Student: The target is a YlbF family regulator: MGTEEKDKGTFSELTEILDKTKDLTVLLKETESYRNYCQSLEKLKARPELYKELNGFRRKNLELQVQDDAADYDDKTEELQKQYKNILMESVVMDFLSSEQAVCRMLREVYDVLYGAIDLDISYMEEE

The starting binder is a nanobody: EVQLVESGGGLVQAGGSLRLSCVASGIKRKSIAMAWYRQPPGNERDWVATILGDEPYYADSVKGRFTVSRDNAKNTLYLQMNSLEPEDTATYYCWDFSNDIWGQGTLVTVSS

Predicted complex (target, then binder):
Amino acid sequence: MGTEEKDKGTFSELTEILDKTKDLTVLLKETESYRNYCQSLEKLKARPELYKELNGFRRKNLELQVQDDAADYDDKTEELQKQYKNILMESVVMDFLSSEQAVCRMLREVYDVLYGAIDLDISYMEEE
Amino acid sequence: EVQLVESGGGLVQAGGSLRLSCVASGIKRKSIAMAWYRQPPGNERDWVATILGDEPYYADSVKGRFTVSRDNAKNTLYLQMNSLEPEDTATYYCWDFSNDIWGQGTLVTVSS
Repeated sequence: MGTEEKDKGTFSELTEILDKTKDLTVLLKETESYRNYCQSLEKLKARPELYKELNGFRRKNLELQVQDDAADYDDKTEELQKQYKNILMESVVMDFLSSEQAVCRMLREVYDVLYGAIDLDISYMEEE
Repeated sequence: EVQLVESGGGLVQAGGSLRLSCVASGIKRKSIAMAWYRQPPGNERDWVATILGDEPYYADSVKGRFTVSRDNAKNTLYLQMNSLEPEDTATYYCWDFSNDIWGQGTLVTVSS
């Protein structure tokens, strides 16, 4: 009983924090940016060849970006975009990519507020 | 930081012409593919034109009337719109695919 009450108090604090966090996720999912993201993703999945093409392009483009200081980076990037030019002519691709970026930016801002409010000492990570 | 700013929109009578500009600043990667999209009032966004390197591509609805071009020295993408029709009424957006950014848009209204 006493041990359970102490544990229950600790769980009650975390449970309340998580309940508030779930309320936050409801607000995030009600944004225009998130609705646009979900709608455009649904449209992309209804066009499986376009969806596969976009995923292929994004994977290959990420591989190039790992070495974006290479002398031939611009030439390789141009070749890749020419190979996948059809995705550049689809409004659903722009809708998806722009809304994804808006959602990611929104999430980063939320994370920045959380980390900014909690003052953790990270001095050990700085070399002297 | 990277910005795209569209300009040149406005009110024009059917049959008229407008030239849209999109000025890029702070870009970190070579702008290889850039595109114009438009969103008619109350409707979904449509693709208009893409320039990939030096190669232009157009939606069927604008072929022969619109010309996409760019001036790399000014980091500016252009859309020359001729023989405008009321159906061309929309907010026009530019997009830089290499830098993954888009502008706020410029409104074009074509009256009868």

How does it sit?

Tutor: Every structure and outcome here reflects a computed prediction rather than a laboratory measurement. Numbering is sequential along each chain, not an antibody scheme.

The nanobody lies against a mostly helical surface. Its CDR loops gather around the target's Gln81 and Leu88, while its framework residues Tyr37, Arg45 and Trp102 cover the target's Met94.

Student: The first round is T50D, in CDR2. What does it do to the strength of the complex?

Tutor: It is predicted to weaken it greatly. The binder's Thr50 rests against target Leu88 and hydrogen-bonds to its backbone. With aspartate, no reliable binding position emerges, perhaps because burying a charge beside a hydrophobic patch is costly.

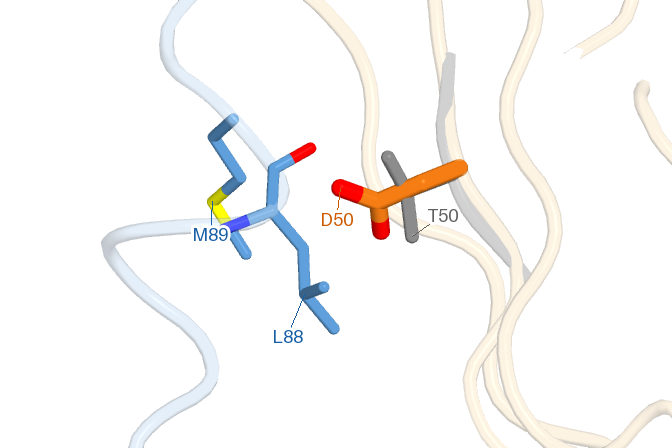
T50D is overlaid on the earlier pose, with the old side chain gray, the new one orange, and target Leu88 and Met89 blue. Only one of the repeated predictions is pictured each time, with dashes for its possible hydrogen bonds; the discussion ignores those that don't recur across predictions.

Student: Does S98G, in CDR3, leave affinity intact?

Tutor: No, predicted affinity drops. Serine hydrogen-bonds to target Gln81, which glycine hardly reaches, and the binder's Ile32 also loses its packing there. The small hydroxyl seems to help organize this region.

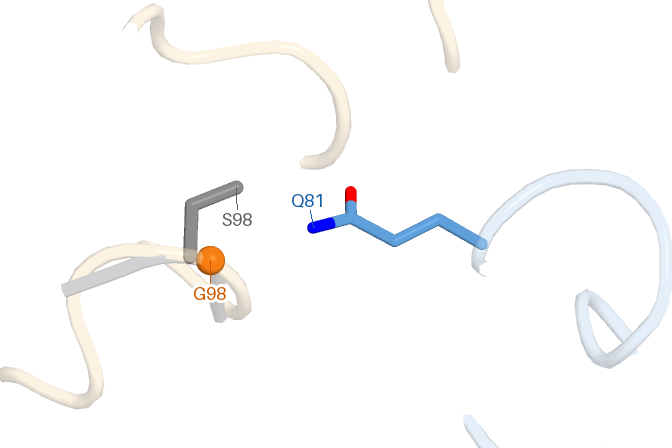
S98G is shown beside target Gln81.

Student: Is A33L, in CDR1, a stronger or weaker binder than the running best?

Tutor: A stronger one, as modelled, so it becomes the running best. Leucine keeps alanine's backbone hydrogen bond to target Gln81 and its contact with Leu88, and also reaches the target's Met94. Filling that hydrophobic space probably helps, though the pose shifts and hydrogen bonds rearrange elsewhere too.

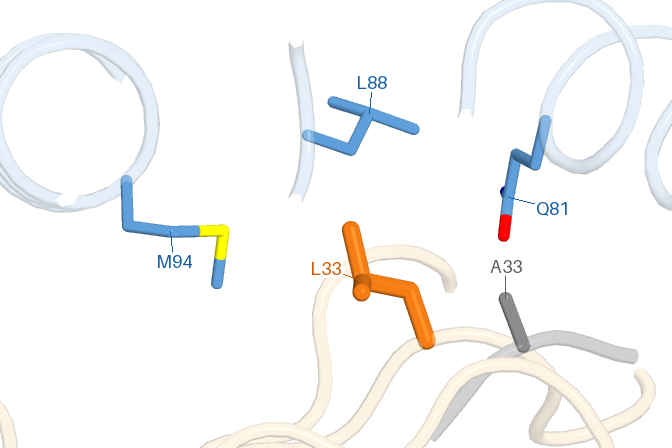
A33L is shown with target Gln81, Leu88 and Met94.

Student: With A33L carried forward, what does L52E in CDR2 do to the complex?

Tutor: It sharply weakens predicted binding. Leucine lies along target Gln81, Lys82 and Lys85, whereas the glutamate variant has no dependable pose. Lysines might seem to invite an acid, but their long hydrocarbon stems may be what this position needs to match.

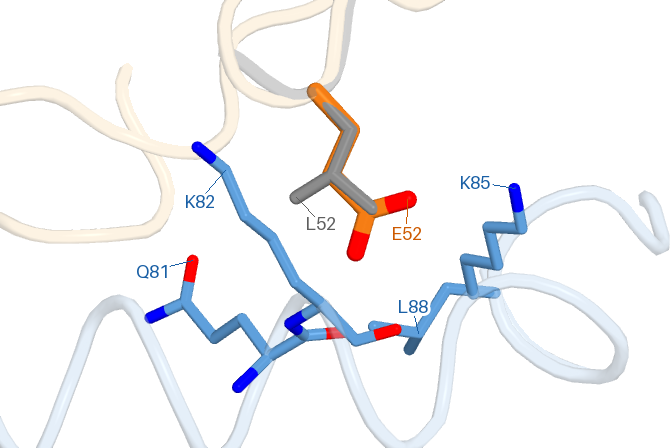
L52E is overlaid on the earlier pose beside target Gln81, Lys82, Lys85 and Leu88.

Student: Does affinity survive the CDR2 replacement T50M?

Tutor: It is predicted to fall. In the running best, threonine touches target Met94. Methionine meets the target's Leu88 and Met89 instead, and the binder's Lys30 and Leu33 lose their backbone hydrogen bonds. The longer side chain may nudge CDR1 out of place.

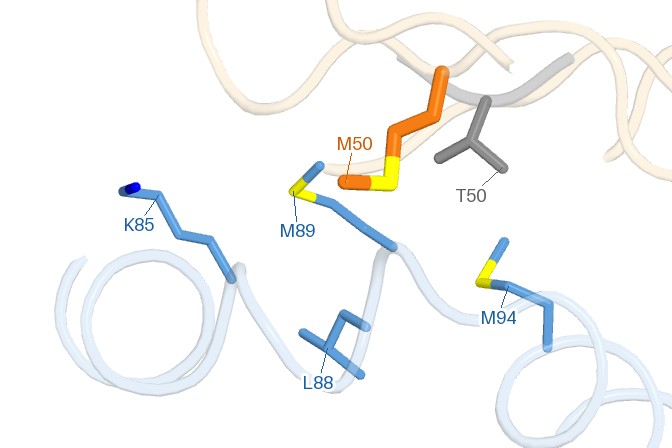
T50M is shown with target Leu88, Met89 and Met94.

Student: Which better describes A35L in CDR1, stronger or weaker?

Tutor: Much weaker, by prediction. Alanine only grazes target Met94. Leucine packs against it, but CDR1 loses hydrogen bonds to target Asp74 and Gln81. There appears to be too little room, so gaining one contact disrupts others.

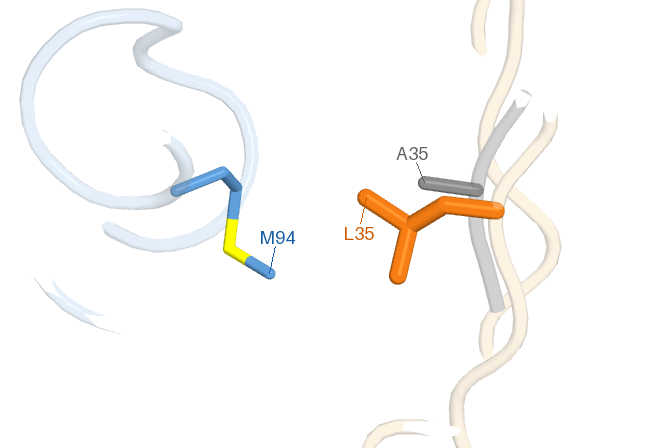
A35L is shown beside target Met94.

Student: What does I32V, also in CDR1, do to binding strength?

Tutor: Nothing notable in the prediction, so the running best keeps isoleucine. Valine gives up target Thr77 but still touches Glu78 and Gln81, suggesting that the extra carbon is dispensable.

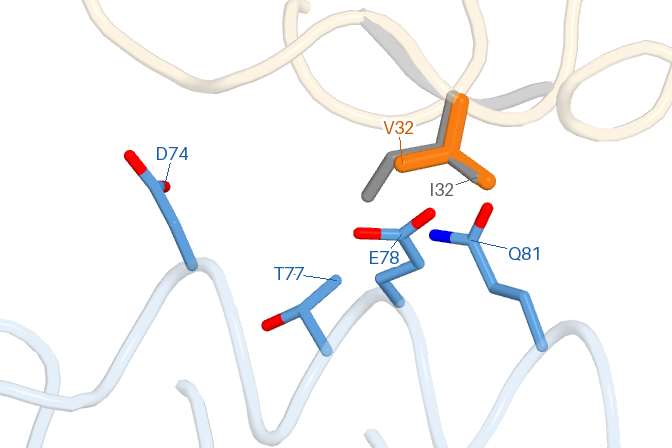
I32V is shown with target Thr77, Glu78 and Gln81.

Student: Does A35P leave affinity intact?

Tutor: No, computed affinity drops. Like alanine, proline scarcely meets target Met94, but the binder loses a salt bridge to target Arg35 and hydrogen bonds to target Glu32 and Gln101. Proline restricts the backbone and lacks an amide hydrogen, so it may distort the strand.

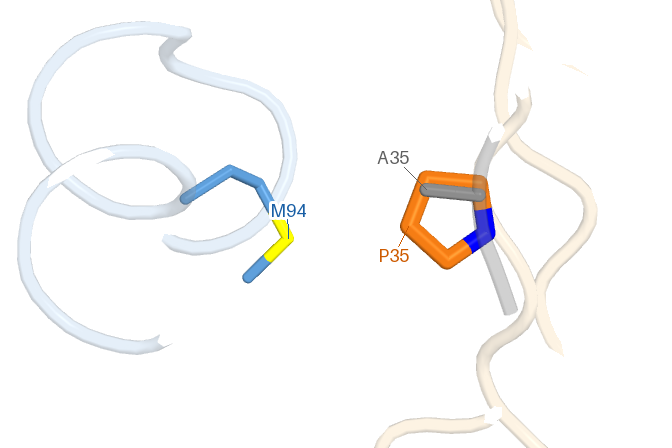
A35P is shown beside target Met94.

Student: Is D100E, in CDR3, stronger or weaker than the running best?

Tutor: It is predicted to be stronger, and joins A33L in the running best. Aspartate touches target Gln101 and forms a salt bridge with Arg105. Glutamate keeps the former and trades the bridge for a hydrogen bond to target Gln65. The binder's Trp102 also gains a hydrogen bond to the backbone of target Ser98, while its Arg29 loses one to target Asp68. Since the charge is unchanged, reach is the likely advantage.

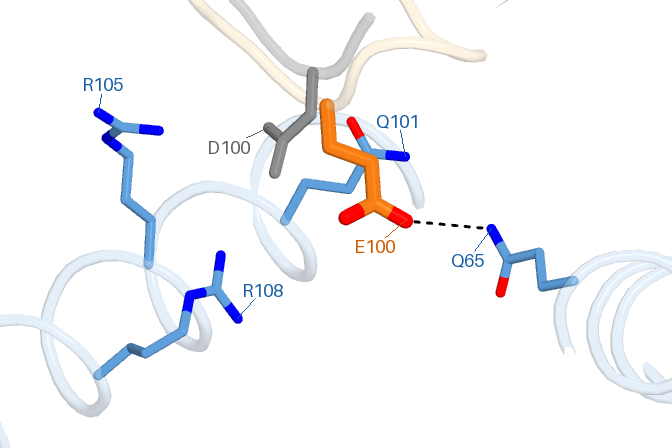
D100E is shown with target Gln65, Gln101 and Arg105.

Student: What does F97M, in CDR3, do to that complex?

Tutor: It weakens it, according to the prediction. Phenylalanine nestles among target Phe57, Asn61, Gln81, Leu97 and Gln101. Methionine keeps the backbone hydrogen bond to Gln101 but packs only against the target's Gln81 and Leu88. A flexible chain apparently fills this site less well than a flat ring.

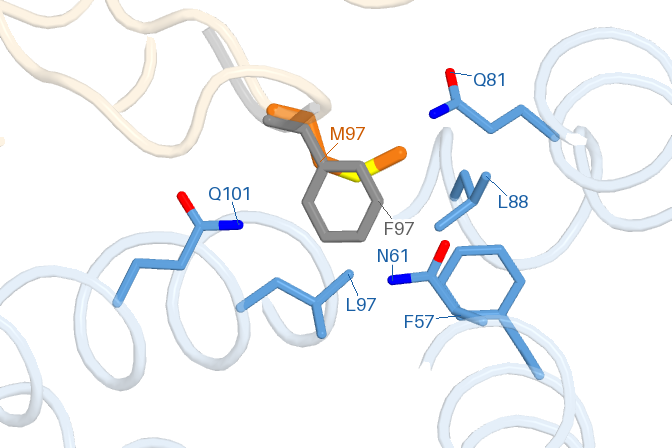
F97M is shown with target Phe57, Asn61, Gln81, Leu88, Leu97 and Gln101.

Student: Is affinity preserved with Y57K, in CDR2?

Tutor: Yes, expected affinity is about the same, and tyrosine stays. Both residues lie against target Met89, and lysine adds a hydrogen bond to its backbone. Other CDR2 packing grows, while the binder's Tyr37 loses its bond to target Ser98, so the changes may cancel.

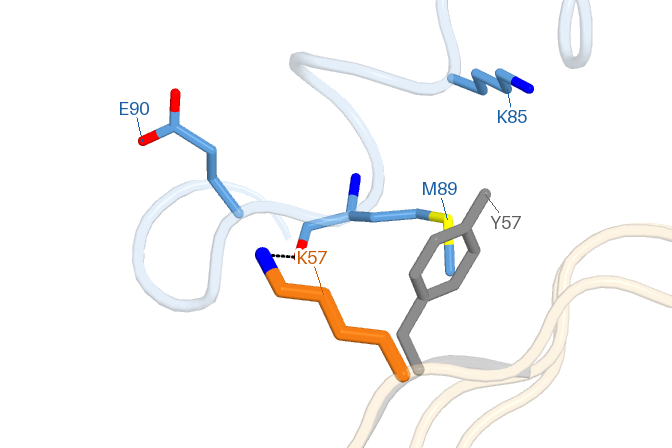
Y57K is shown with target Lys85, Met89 and Glu90.

Student: Does L52Y make a stronger binder or a weaker one?

Tutor: A weaker one, as computed. Tyrosine retains leucine's contacts with target Gln81 and Lys85 and hydrogen-bonds to the backbone of Lys82. However, the binder's Leu33 loses its hold on target Gln81, Leu88 and Met94. The bulky ring seems to fit at its neighbor's expense.

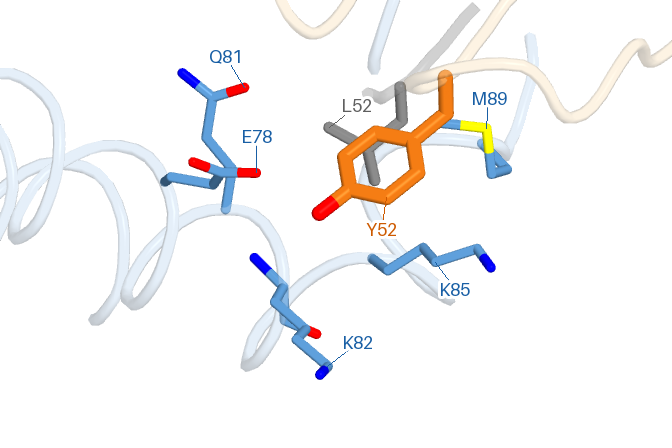
L52Y is shown with target Gln81, Lys82, Lys85 and Met89.

Student: How does F97Y affect the strength of the complex?

Tutor: It lowers the predicted strength. Tyrosine preserves most of phenylalanine's packing and hydrogen-bonds to target Asn61, but the binder's Glu100 and Trp102 lose their bonds to target Gln65 and Ser98. Accommodating even a hydroxyl may disturb this snug site.

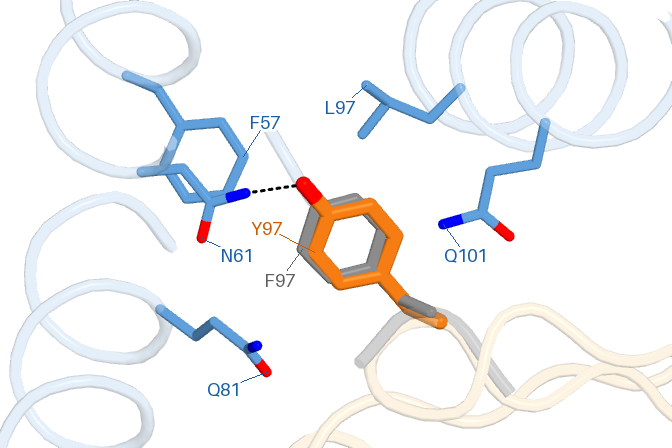
F97Y is shown with target Phe57, Asn61, Gln81, Leu97 and Gln101.

Student: Does R29H, in CDR1, leave affinity intact?

Tutor: Yes, modelled affinity holds, though the replacement isn't carried forward. Histidine sits against target Asp68 and Tyr73 as arginine does, without the salt bridge to Asp68. That bridge probably contributes little.

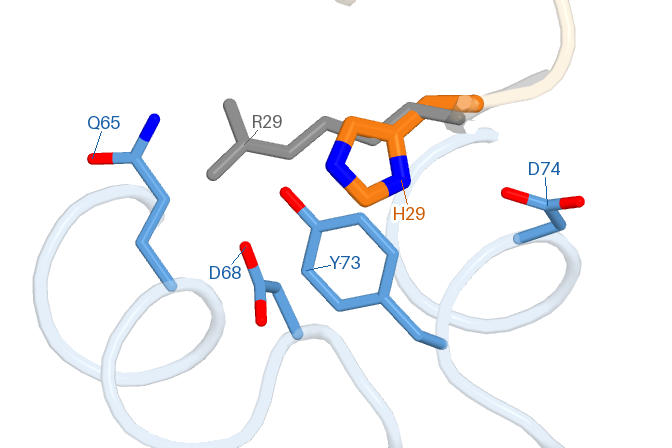
R29H is shown with target Asp68 and Tyr73.

Student: Is L52I stronger or weaker than the running best?

Tutor: Neither; it is predicted to bind equivalently, and leucine stays. Isoleucine keeps target Lys85 and exchanges Gln81 and Lys82 for Leu88. Similar size and hydrophobicity seem to matter more than the exact partners.

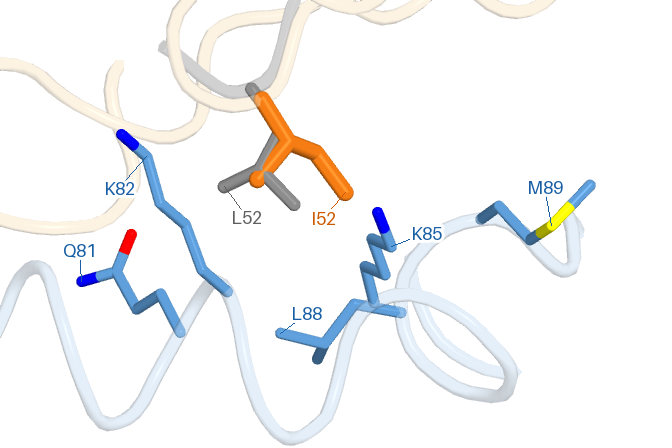
L52I is shown with target Gln81, Lys82, Lys85 and Leu88.

Student: What does L52G do to the complex?

Tutor: It is expected to weaken it severely. Leucine's packing disappears, leaving glycine with a backbone hydrogen bond to target Gln81, and the nanobody sits differently. A medium-sized hydrophobic side chain here probably helps set the pose.

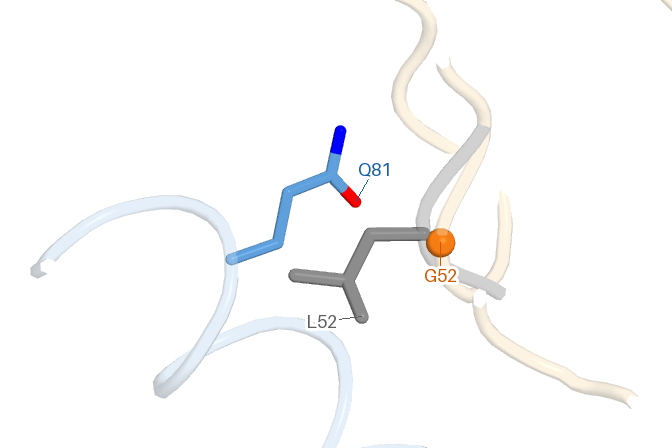
L52G is shown beside target Gln81, with the old binder overlaid on the new pose.

Student: Which design is best overall?

Tutor: The one carrying A33L and D100E, which is predicted to bind far better than the start and has a confidently modelled interface: EVQLVESGGGLVQAGGSLRLSCVASGIKRKSILMAWYRQPPGNERDWVATILGDEPYYADSVKGRFTVSRDNAKNTLYLQMNSLEPEDTATYYCWDFSNEIWGQGTLVTVSS

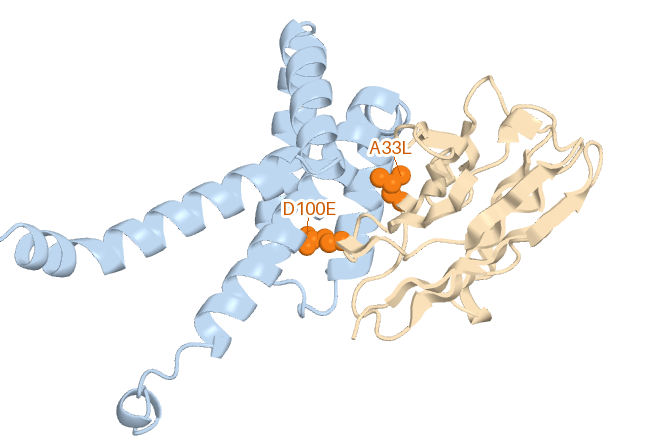
The whole final complex shows the target in pale blue and the binder in pale orange, with the A33L and D100E side chains as orange spheres.

Student: So what does this target want from a binder?

Tutor: The predictions favor closely fitted hydrophobic side chains supported by hydrogen bonds. On the binder, that means leucine at 33 to span target Leu88 and Met94, leucine or isoleucine at 52 beside target Lys85, and phenylalanine at 97 against target Phe57 and Leu97. Among polar residues, they favor the binder's Ser98 for target Gln81 and its Glu100 for target Gln65. The binder's Tyr37, Trp95 and Trp102 also line the interface, though no round tests them.

Binder positions 35 and 50 do best staying small, as alanine and threonine, while 29, 32 and 57 tolerate the replacements tried. The predictions disfavor acids at 50 or 52, glycine at 52 or 98, proline at 35, methionine or tyrosine at 97, and extra bulk at 35, 50 or 52. A new contact seems worthwhile only when the main supports survive, particularly the hydrogen bonds to target Gln81.